# Designing a minibinder for a DUF4402 domain-containing protein from Sphingomonadales

Target sequence: MSKFIKAALASSVLAASVMGATAAHADTASADASANILQQVSVTNTADLDFATIVSAPTGSTVVVSSAGAVTCNGDLVCSGTATAAGFSVSGTTGETVDVDVDASVTLTNADGDTMSASLSPSVSTILLAGGDSFTVGGTLSVGADQADGAYSGSFDVDVDYQ

Starting binder: GGSAVVNHNLSLEEKIEIVKEFLEALKTGKYESMFNPDEEKYKGLSPEELEKKKKEYFDKKIKRTKEFLKELEEKQ

The two are predicted to dock like this:
Amino acid sequence: MSKFIKAALASSVLAASVMGATAAHADTASADASANILQQVSVTNTADLDFATIVSAPTGSTVVVSSAGAVTCNGDLVCSGTATAAGFSVSGTTGETVDVDVDASVTLTNADGDTMSASLSPSVSTILLAGGDSFTVGGTLSVGADQADGAYSGSFDVDVDYQ
Amino acid sequence: GGSAVVNHNLSLEEKIEIVKEFLEALKTGKYESMFNPDEEKYKGLSPEELEKKKKEYFDKKIKRTKEFLKELEEKQ
């Protein structure tokens, strides 16, 4: 979207005699004006990153939920239930590119104050908006030796901005 | 933001049942995607050698899971 202000060339009048009219020179220049208007970016959480149920073991290890939702239950850990990657929908101006920024990690805490950490892995770092845009966030959960029982949860931020 | 969720309060009996279910799932091949053939230590292996490494991986996980189940059952 652009705005143009253009001025036509002004006429010059040259006076050659004392009794004649005095010539005045008017000069005209033009410049173009433009603007680019973008739809405000919106990002909505559509699914949580859910590691499901994990039975801890005497040795520490990791559980990986990939951004595609595949589960790897490492070491002596035992996994149960259906794990899911976090999901997000994105809206904005079609044809524009946005950057996806996700927290590097999240701390999960149970009711007793015990903690675990998960590193976070987004499916993409940029999106060329086309309508119906989305991305996912997987994670790698570090489970300590004899990790305390409980329901663990935590929140992480995603930020989406035009380039 | 997003949310991350894991674990519930589990009784010893519930833990034992979950471990038994996981052990059966390992034996039936439901978790075959847990084997990552792209790890550096598997680079250059033939398809036959890779299949052998996959079997070794799951046999080891099954053995360790059986040992863990035994430890839990001893606490009952």
């Amino acid at each position: 979207m652009s705005k143009f202000i253009k001025a036509a060339l002004a006429s010059s009048v040259l006076a050659a005699s004392v009794m004649g009219a005095t010539a005045a020179h008017a000069d005209t220049a033009s410049a173009d004006a433009s603007a680019n208007i973008l739809q405000q970016v919106s990002v909505t959480n559509t699914a949580d990153l859910d590691f499901a149920t994990i039975v801890s073991a005497p040795t520490g290890s990791t559980v990986v939920v990939s951004s595609a939702g595949a589960v790897t239950c490492n070491g002596d850990l035992v996994c149960s239930g259906t794990a899911t990657a976090a999901g997000f929908s994105v809206s904005g101006t079609t044809g524009e590119t946005v950057d996806v920024d996700v927290d590097a990690s999240v701390t999960l805490t149970n009711a007793d104050g015990d903690t675990m950490s998960a590193s976070l892995s987004p499916s993409v770092s940029t999106i060329l908006l086309a309508g119906g845009d989305s991305f996912t966030v997987g994670g790698t959960l570090s489970v300590g030796a004899d990790q305390a029982d409980g329901a663990y949860s935590g929140s992480f931020d995603v930020d989406v901005d035009y380039q | 933001g997003g949310s991350a969720v894991v674990n519930h309060n589990l009784s010893l009996e519930e833990k034992i049942e979950i471990v038994k279910e996981f052990l059966e799932a390992l034996k039936t091949g439901k978790y075959e995607s847990m084997f990552n053939p792209d790890e550096e230590k598997y680079k250059g292996l033939s398809p036959e050698e890779l299949e052998k490494k996959k079997k070794e991986y799951f046999d080891k996980k099954i053995k360790r899971t059986k040992e863990f189940l035994k430890e839990l059952e001893e606490k009952q």

All structures here are computed, not measured, and each change in binding reflects how a structure prediction model rates that variant's interface.

## The binder's helices and strand

What does F22V do in the binder's first helix?

Prediction: Binding is weaker. Phe22 rests against target Cys73 and Val78, whereas valine reaches only Val78. Binder Met34 and Phe68 also lose contacts, so the large ring may support its neighbors. The starting binder remains the working design.

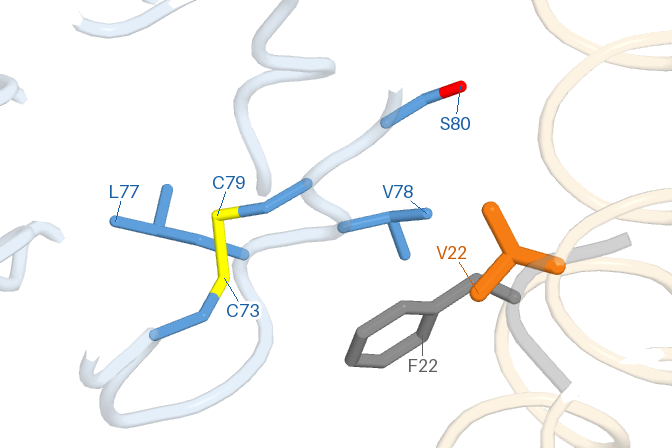
F22V near target Cys73 and Val78, with the old side chain gray, the new one orange and target residues blue. The close-ups each come from a single predicted structure, whose polar contacts are dashed; the text goes by what most predictions agree on, which may be fewer bonds.

How does V5F/S33G, in the strand and second helix, compare?

Prediction: The pair is expected to enhance affinity and enters the working design. Phe5 keeps valine's backbone hydrogen bonds to target Leu49 and Phe51 and adds packing against Asp48 and Ser153. Gly33 gives up serine's marginal contact with target Val71. Either substitution could be responsible.

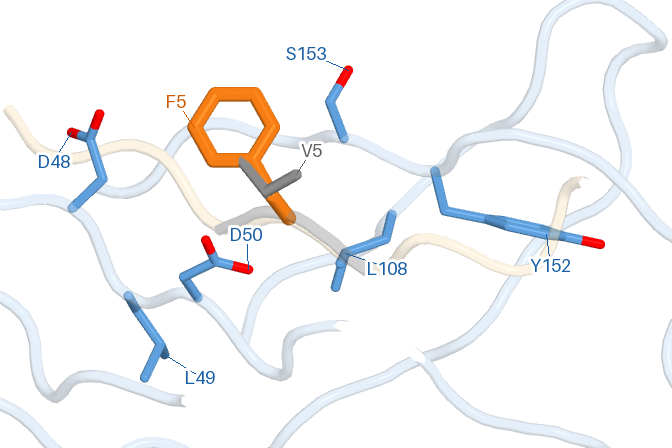
V5F beside target Asp48, Leu49 and Ser153.

What follows from M34L in the second helix?

Prediction: It is computed to be unfavorable, so Met34 stays. Methionine lies against target Thr72 and Cys73, while leucine only grazes Val71 and Cys73. A branched side chain probably follows this surface less well than a long, flexible one.

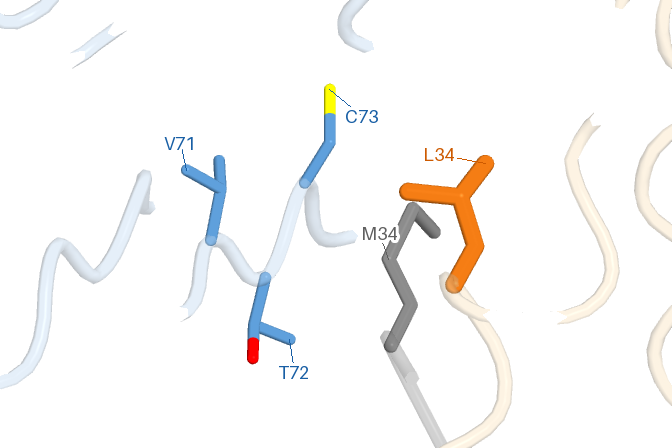
M34L near target Val71, Thr72 and Cys73.

What is the effect of R64K in the third helix?

Prediction: This round is expected to reduce affinity, and Arg64 is retained. Lysine preserves the salt bridge to target Asp76 but not arginine's packing against it, and binder Phe68 loses contact with target Ala57 and Pro58. Positive charge alone seems insufficient.

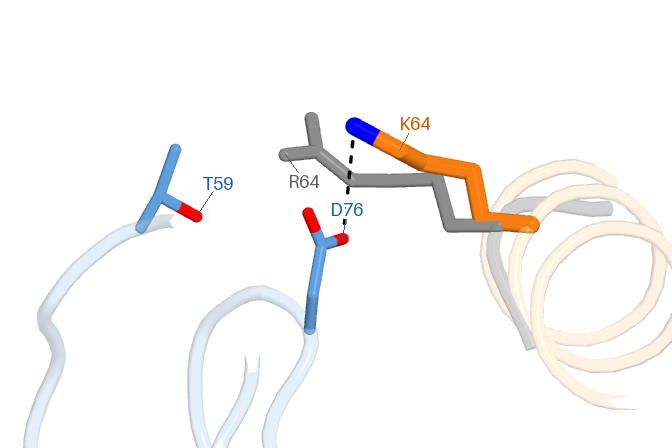
R64K beside target Asp76.

## The strand and the third helix

What happens with G2W, near the start of the strand?

Prediction: Binding is about the same, and Gly2 stays. Glycine makes a backbone hydrogen bond to target Phe156. With tryptophan the binder shifts, setting the ring among target Leu49, Phe51, Val106, Leu108 and Phe156. Binder Ala4 loses its hold on Leu49, Leu108 and Gly154, so the gains and losses may cancel.

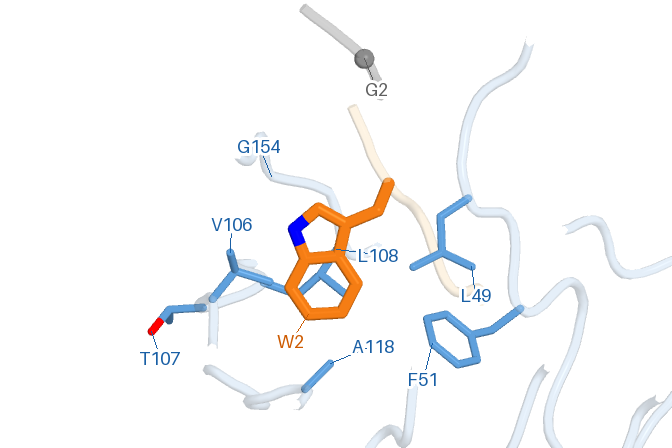
G2W among target Leu49, Phe51 and Leu108, with the old binder overlaid on the new pose.

How does F5M/F68W fare?

Prediction: The combination is predicted to be harmful and is dropped. Met5 keeps the backbone pairing, exchanging contact with target Ser153 for Asp50. In the third helix, Phe68 spans target Val55, Ala57, Pro58 and Val78, but tryptophan misses both valines. That suggests a poorer fit, though this round cannot separate the substitutions.

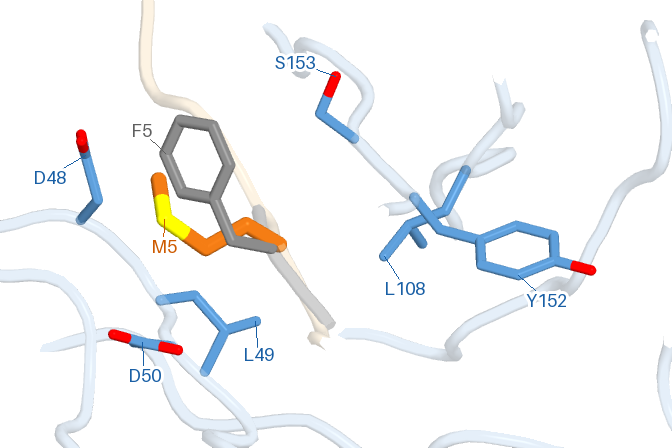
F5M near target Asp48, Asp50 and Ser153.

## Around target Thr72 and Cys73

What does Y57W do in the third helix?

Prediction: Binding is stronger, and Trp57 joins the working design. Both rings merely brush target Thr72, Cys73 and Asn74, so direct contacts do not explain the gain. The effect may be indirect: binder Met34 gains a backbone hydrogen bond to Thr72, although binder Asn7 loses contact with target Thr53.

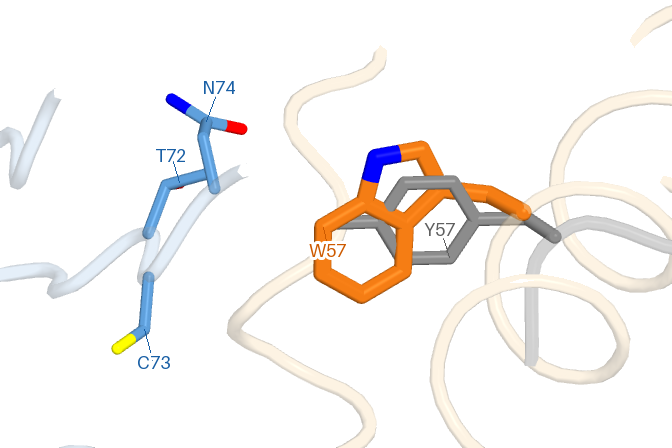
Y57W near target Thr72, Cys73 and Asn74.

What comes of M34Q?

Prediction: Affinity is expected to fall, so methionine remains. Glutamine loses the backbone hydrogen bond to target Thr72 and the close packing on Thr72 and Cys73. Taken with the leucine result, this suggests the site favors a side chain that is both unbranched and nonpolar.

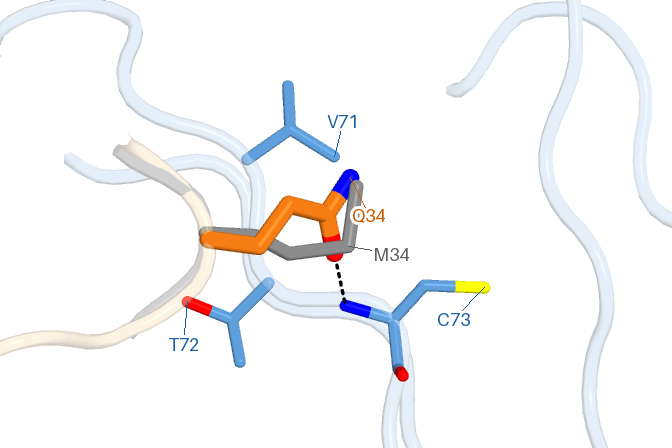
M34Q near target Val71, Thr72 and Cys73.

## The strand, its adjoining loop and the third helix

How does H8Y/F68D compare?

Prediction: Binding is far weaker, and the pair is discarded. His8, in the loop, forms hydrogen bonds with target Ser56, Ala148, Asp149 and Gly150, while Phe68 covers a nonpolar patch. The variant cannot be placed reliably, so its contacts are unknown. Putting a charge on that patch is plausibly costly, but Tyr8 may contribute too.

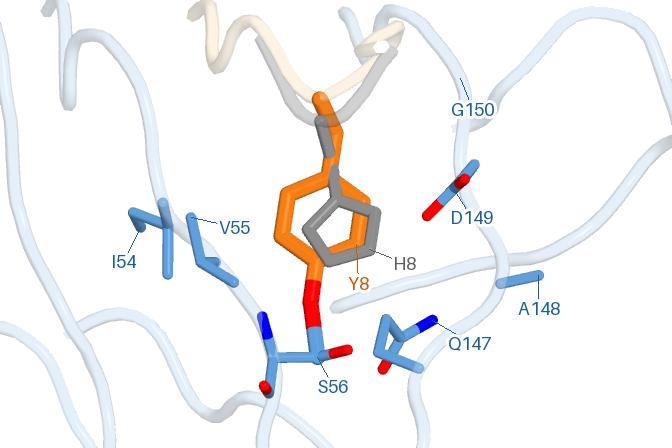
H8Y with target Ser56, Ala148, Asp149 and Gly150.

What does F5R do to the strand?

Prediction: It is computed to be neutral, and Phe5 stays. Arginine keeps phenylalanine's backbone pairing and packing and adds salt bridges to target Asp48 and Asp50. Such bridges may earn little because charged groups must shed water to form them.

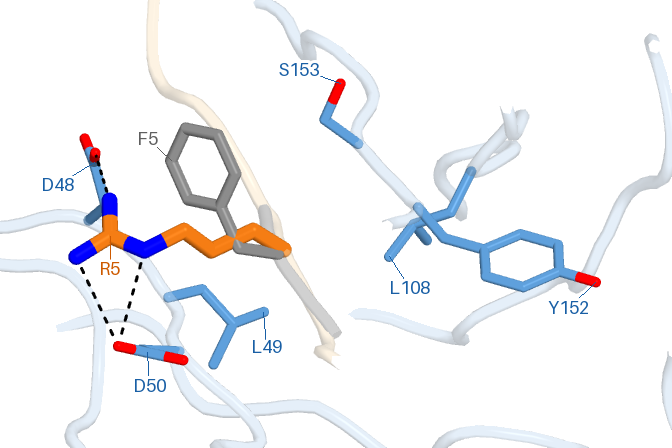
F5R beside target Asp48, Asp50 and Ser153.

What is the effect of S3D/F68Y?

Prediction: The pair is expected to reduce affinity greatly and is not kept. Asp3 retains serine's backbone bond to target Leu49 and gains a hydrogen bond to Ser155, but sits near the like-charged Asp48. Tyr68 bonds to the backbone of target Ser56 while losing Ala57 and Val78. Repulsion, lost packing or both could explain the drop.

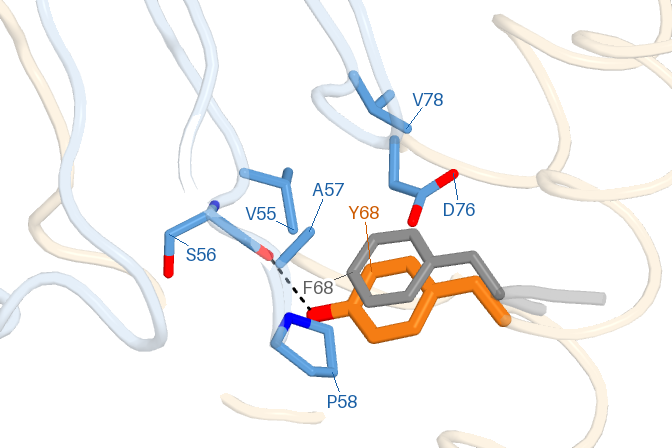
F68Y near target Val55, Ser56, Pro58 and Val78.

What happens with H8M in the loop?

Prediction: Binding is far stronger, and Met8 enters the working design. Histidine's hydrogen bonds to target Ser56, Ala148 and Asp149 disappear, while the backbone bond to Gly150 survives. Methionine still contacts Tyr152 and newly reaches Ile54, Met116 and Gln147. Filling this partly hydrophobic site appears to be worth more than the polar bonds given up.

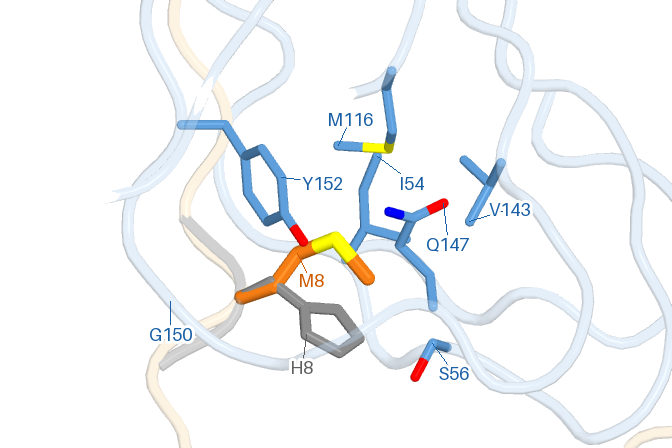
H8M among target Ile54, Met116, Gln147 and Tyr152.

How does L10I, farther along the loop, fare?

Prediction: It is predicted to be harmless but no improvement, so Leu10 remains. Isoleucine keeps leucine's contact with target Thr53 and adds Val55. These similarly sized nonpolar residues seem interchangeable here.

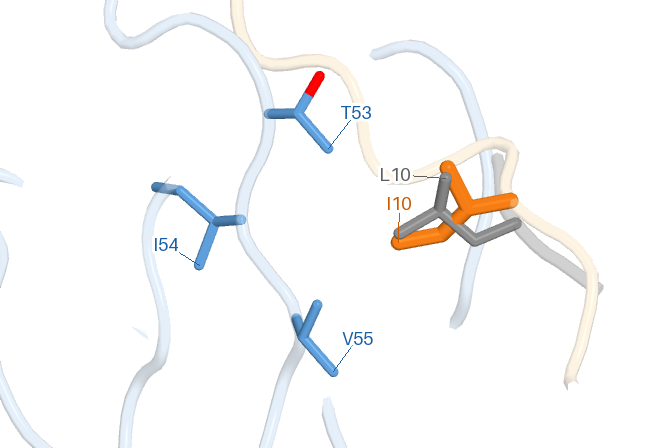
L10I near target Thr53 and Val55.

## The side of the strand and the helical face

What follows from F5L/W57Y?

Prediction: The pair is computed to be unfavorable and is set aside. Leu5 preserves phenylalanine's contacts and adds target Asp50. Tyr57 no longer brushes target Cys73, and binder Arg64 loses contact with target Gly75. Undoing the earlier Y57W gain is the likelier cause, though leucine is never tested alone.

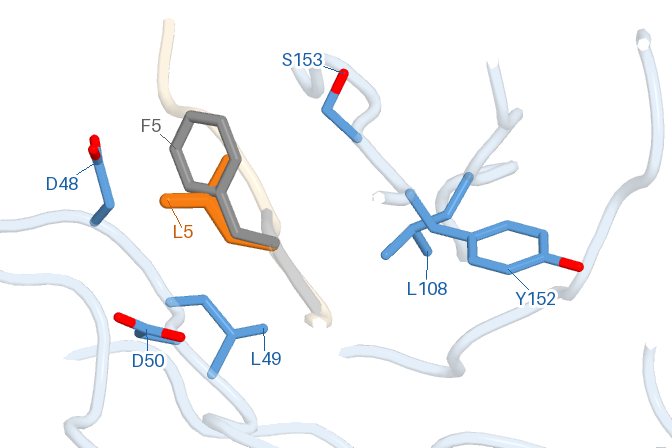
F5L near target Asp48, Asp50 and Ser153.

What does F5M do by itself?

Prediction: Binding is essentially unchanged, and Phe5 is retained. Methionine again trades target Ser153 for Asp50 with the backbone pairing intact. This points to Trp68 as the problem in F5M/F68W, although the working design has changed since that round.

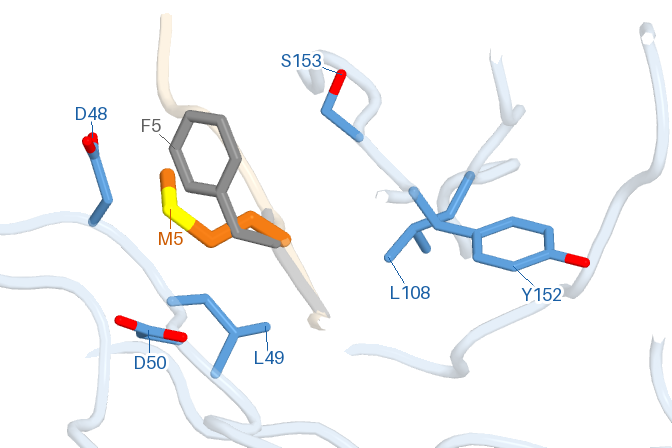
F5M beside target Asp48, Asp50 and Ser153.

What is the effect of V19T in the first helix?

Prediction: Affinity is expected to hold steady, and Val19 stays. Threonine keeps contact with target Val78 but loses Val55, while binder Phe22 gains contact with target Cys73. Its valine-like shape may explain why the hydroxyl is tolerated.

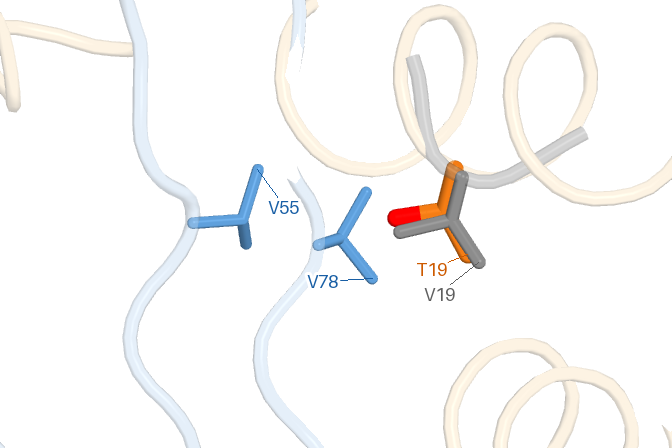
V19T near target Val55 and Val78.

## What the target wants from a binder

The best design carries V5F/H8M/S33G/Y57W. Its interface is modelled confidently, and its predicted binding is far stronger than the starting binder's.

Final binder: GGSAFVNMNLSLEEKIEIVKEFLEALKTGKYEGMFNPDEEKYKGLSPEELEKKKKEWFDKKIKRTKEFLKELEEKQ

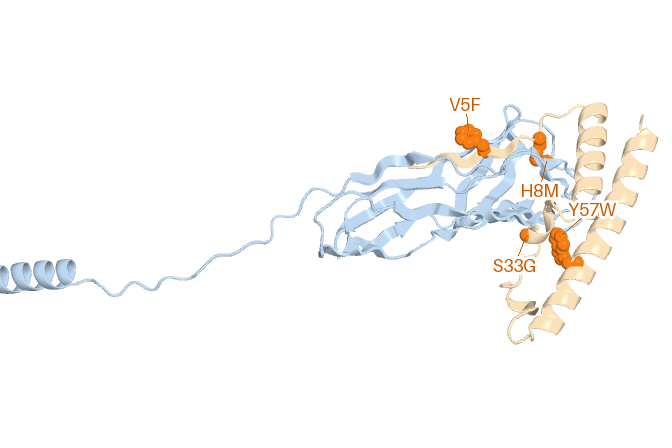
The final complex, with the target pale blue, the binder pale orange and side chains that differ from the start as orange spheres.

The predictions favor a binder strand that pairs through its backbone with target residues 49–54 and 150–156, with binder Ala4 and Val6 against nonpolar target side chains. Position 5 accepts phenylalanine, methionine or arginine about equally. Position 8 favors methionine, reaching toward target Ile54, Met116 and Tyr152.

On the helices, they favor Phe22 and Phe68 around target Val78, Met34 against Thr72 and Cys73, and tryptophan over tyrosine at position 57. Binder Arg64 should both pack and pair with target Asp76. Binder Lys61, which bonds to the target backbone around Cys73–Leu77, and Lys15, which pairs with target Asp149, also contribute contacts but are never varied.

The predictions argue against valine at 22, leucine or glutamine at 34, and lysine at 64. Replacing Phe68 or putting an acid at position 3 also looks risky, though both are tested only alongside other substitutions. Extra contacts or salt bridges do not by themselves ensure stronger predicted binding.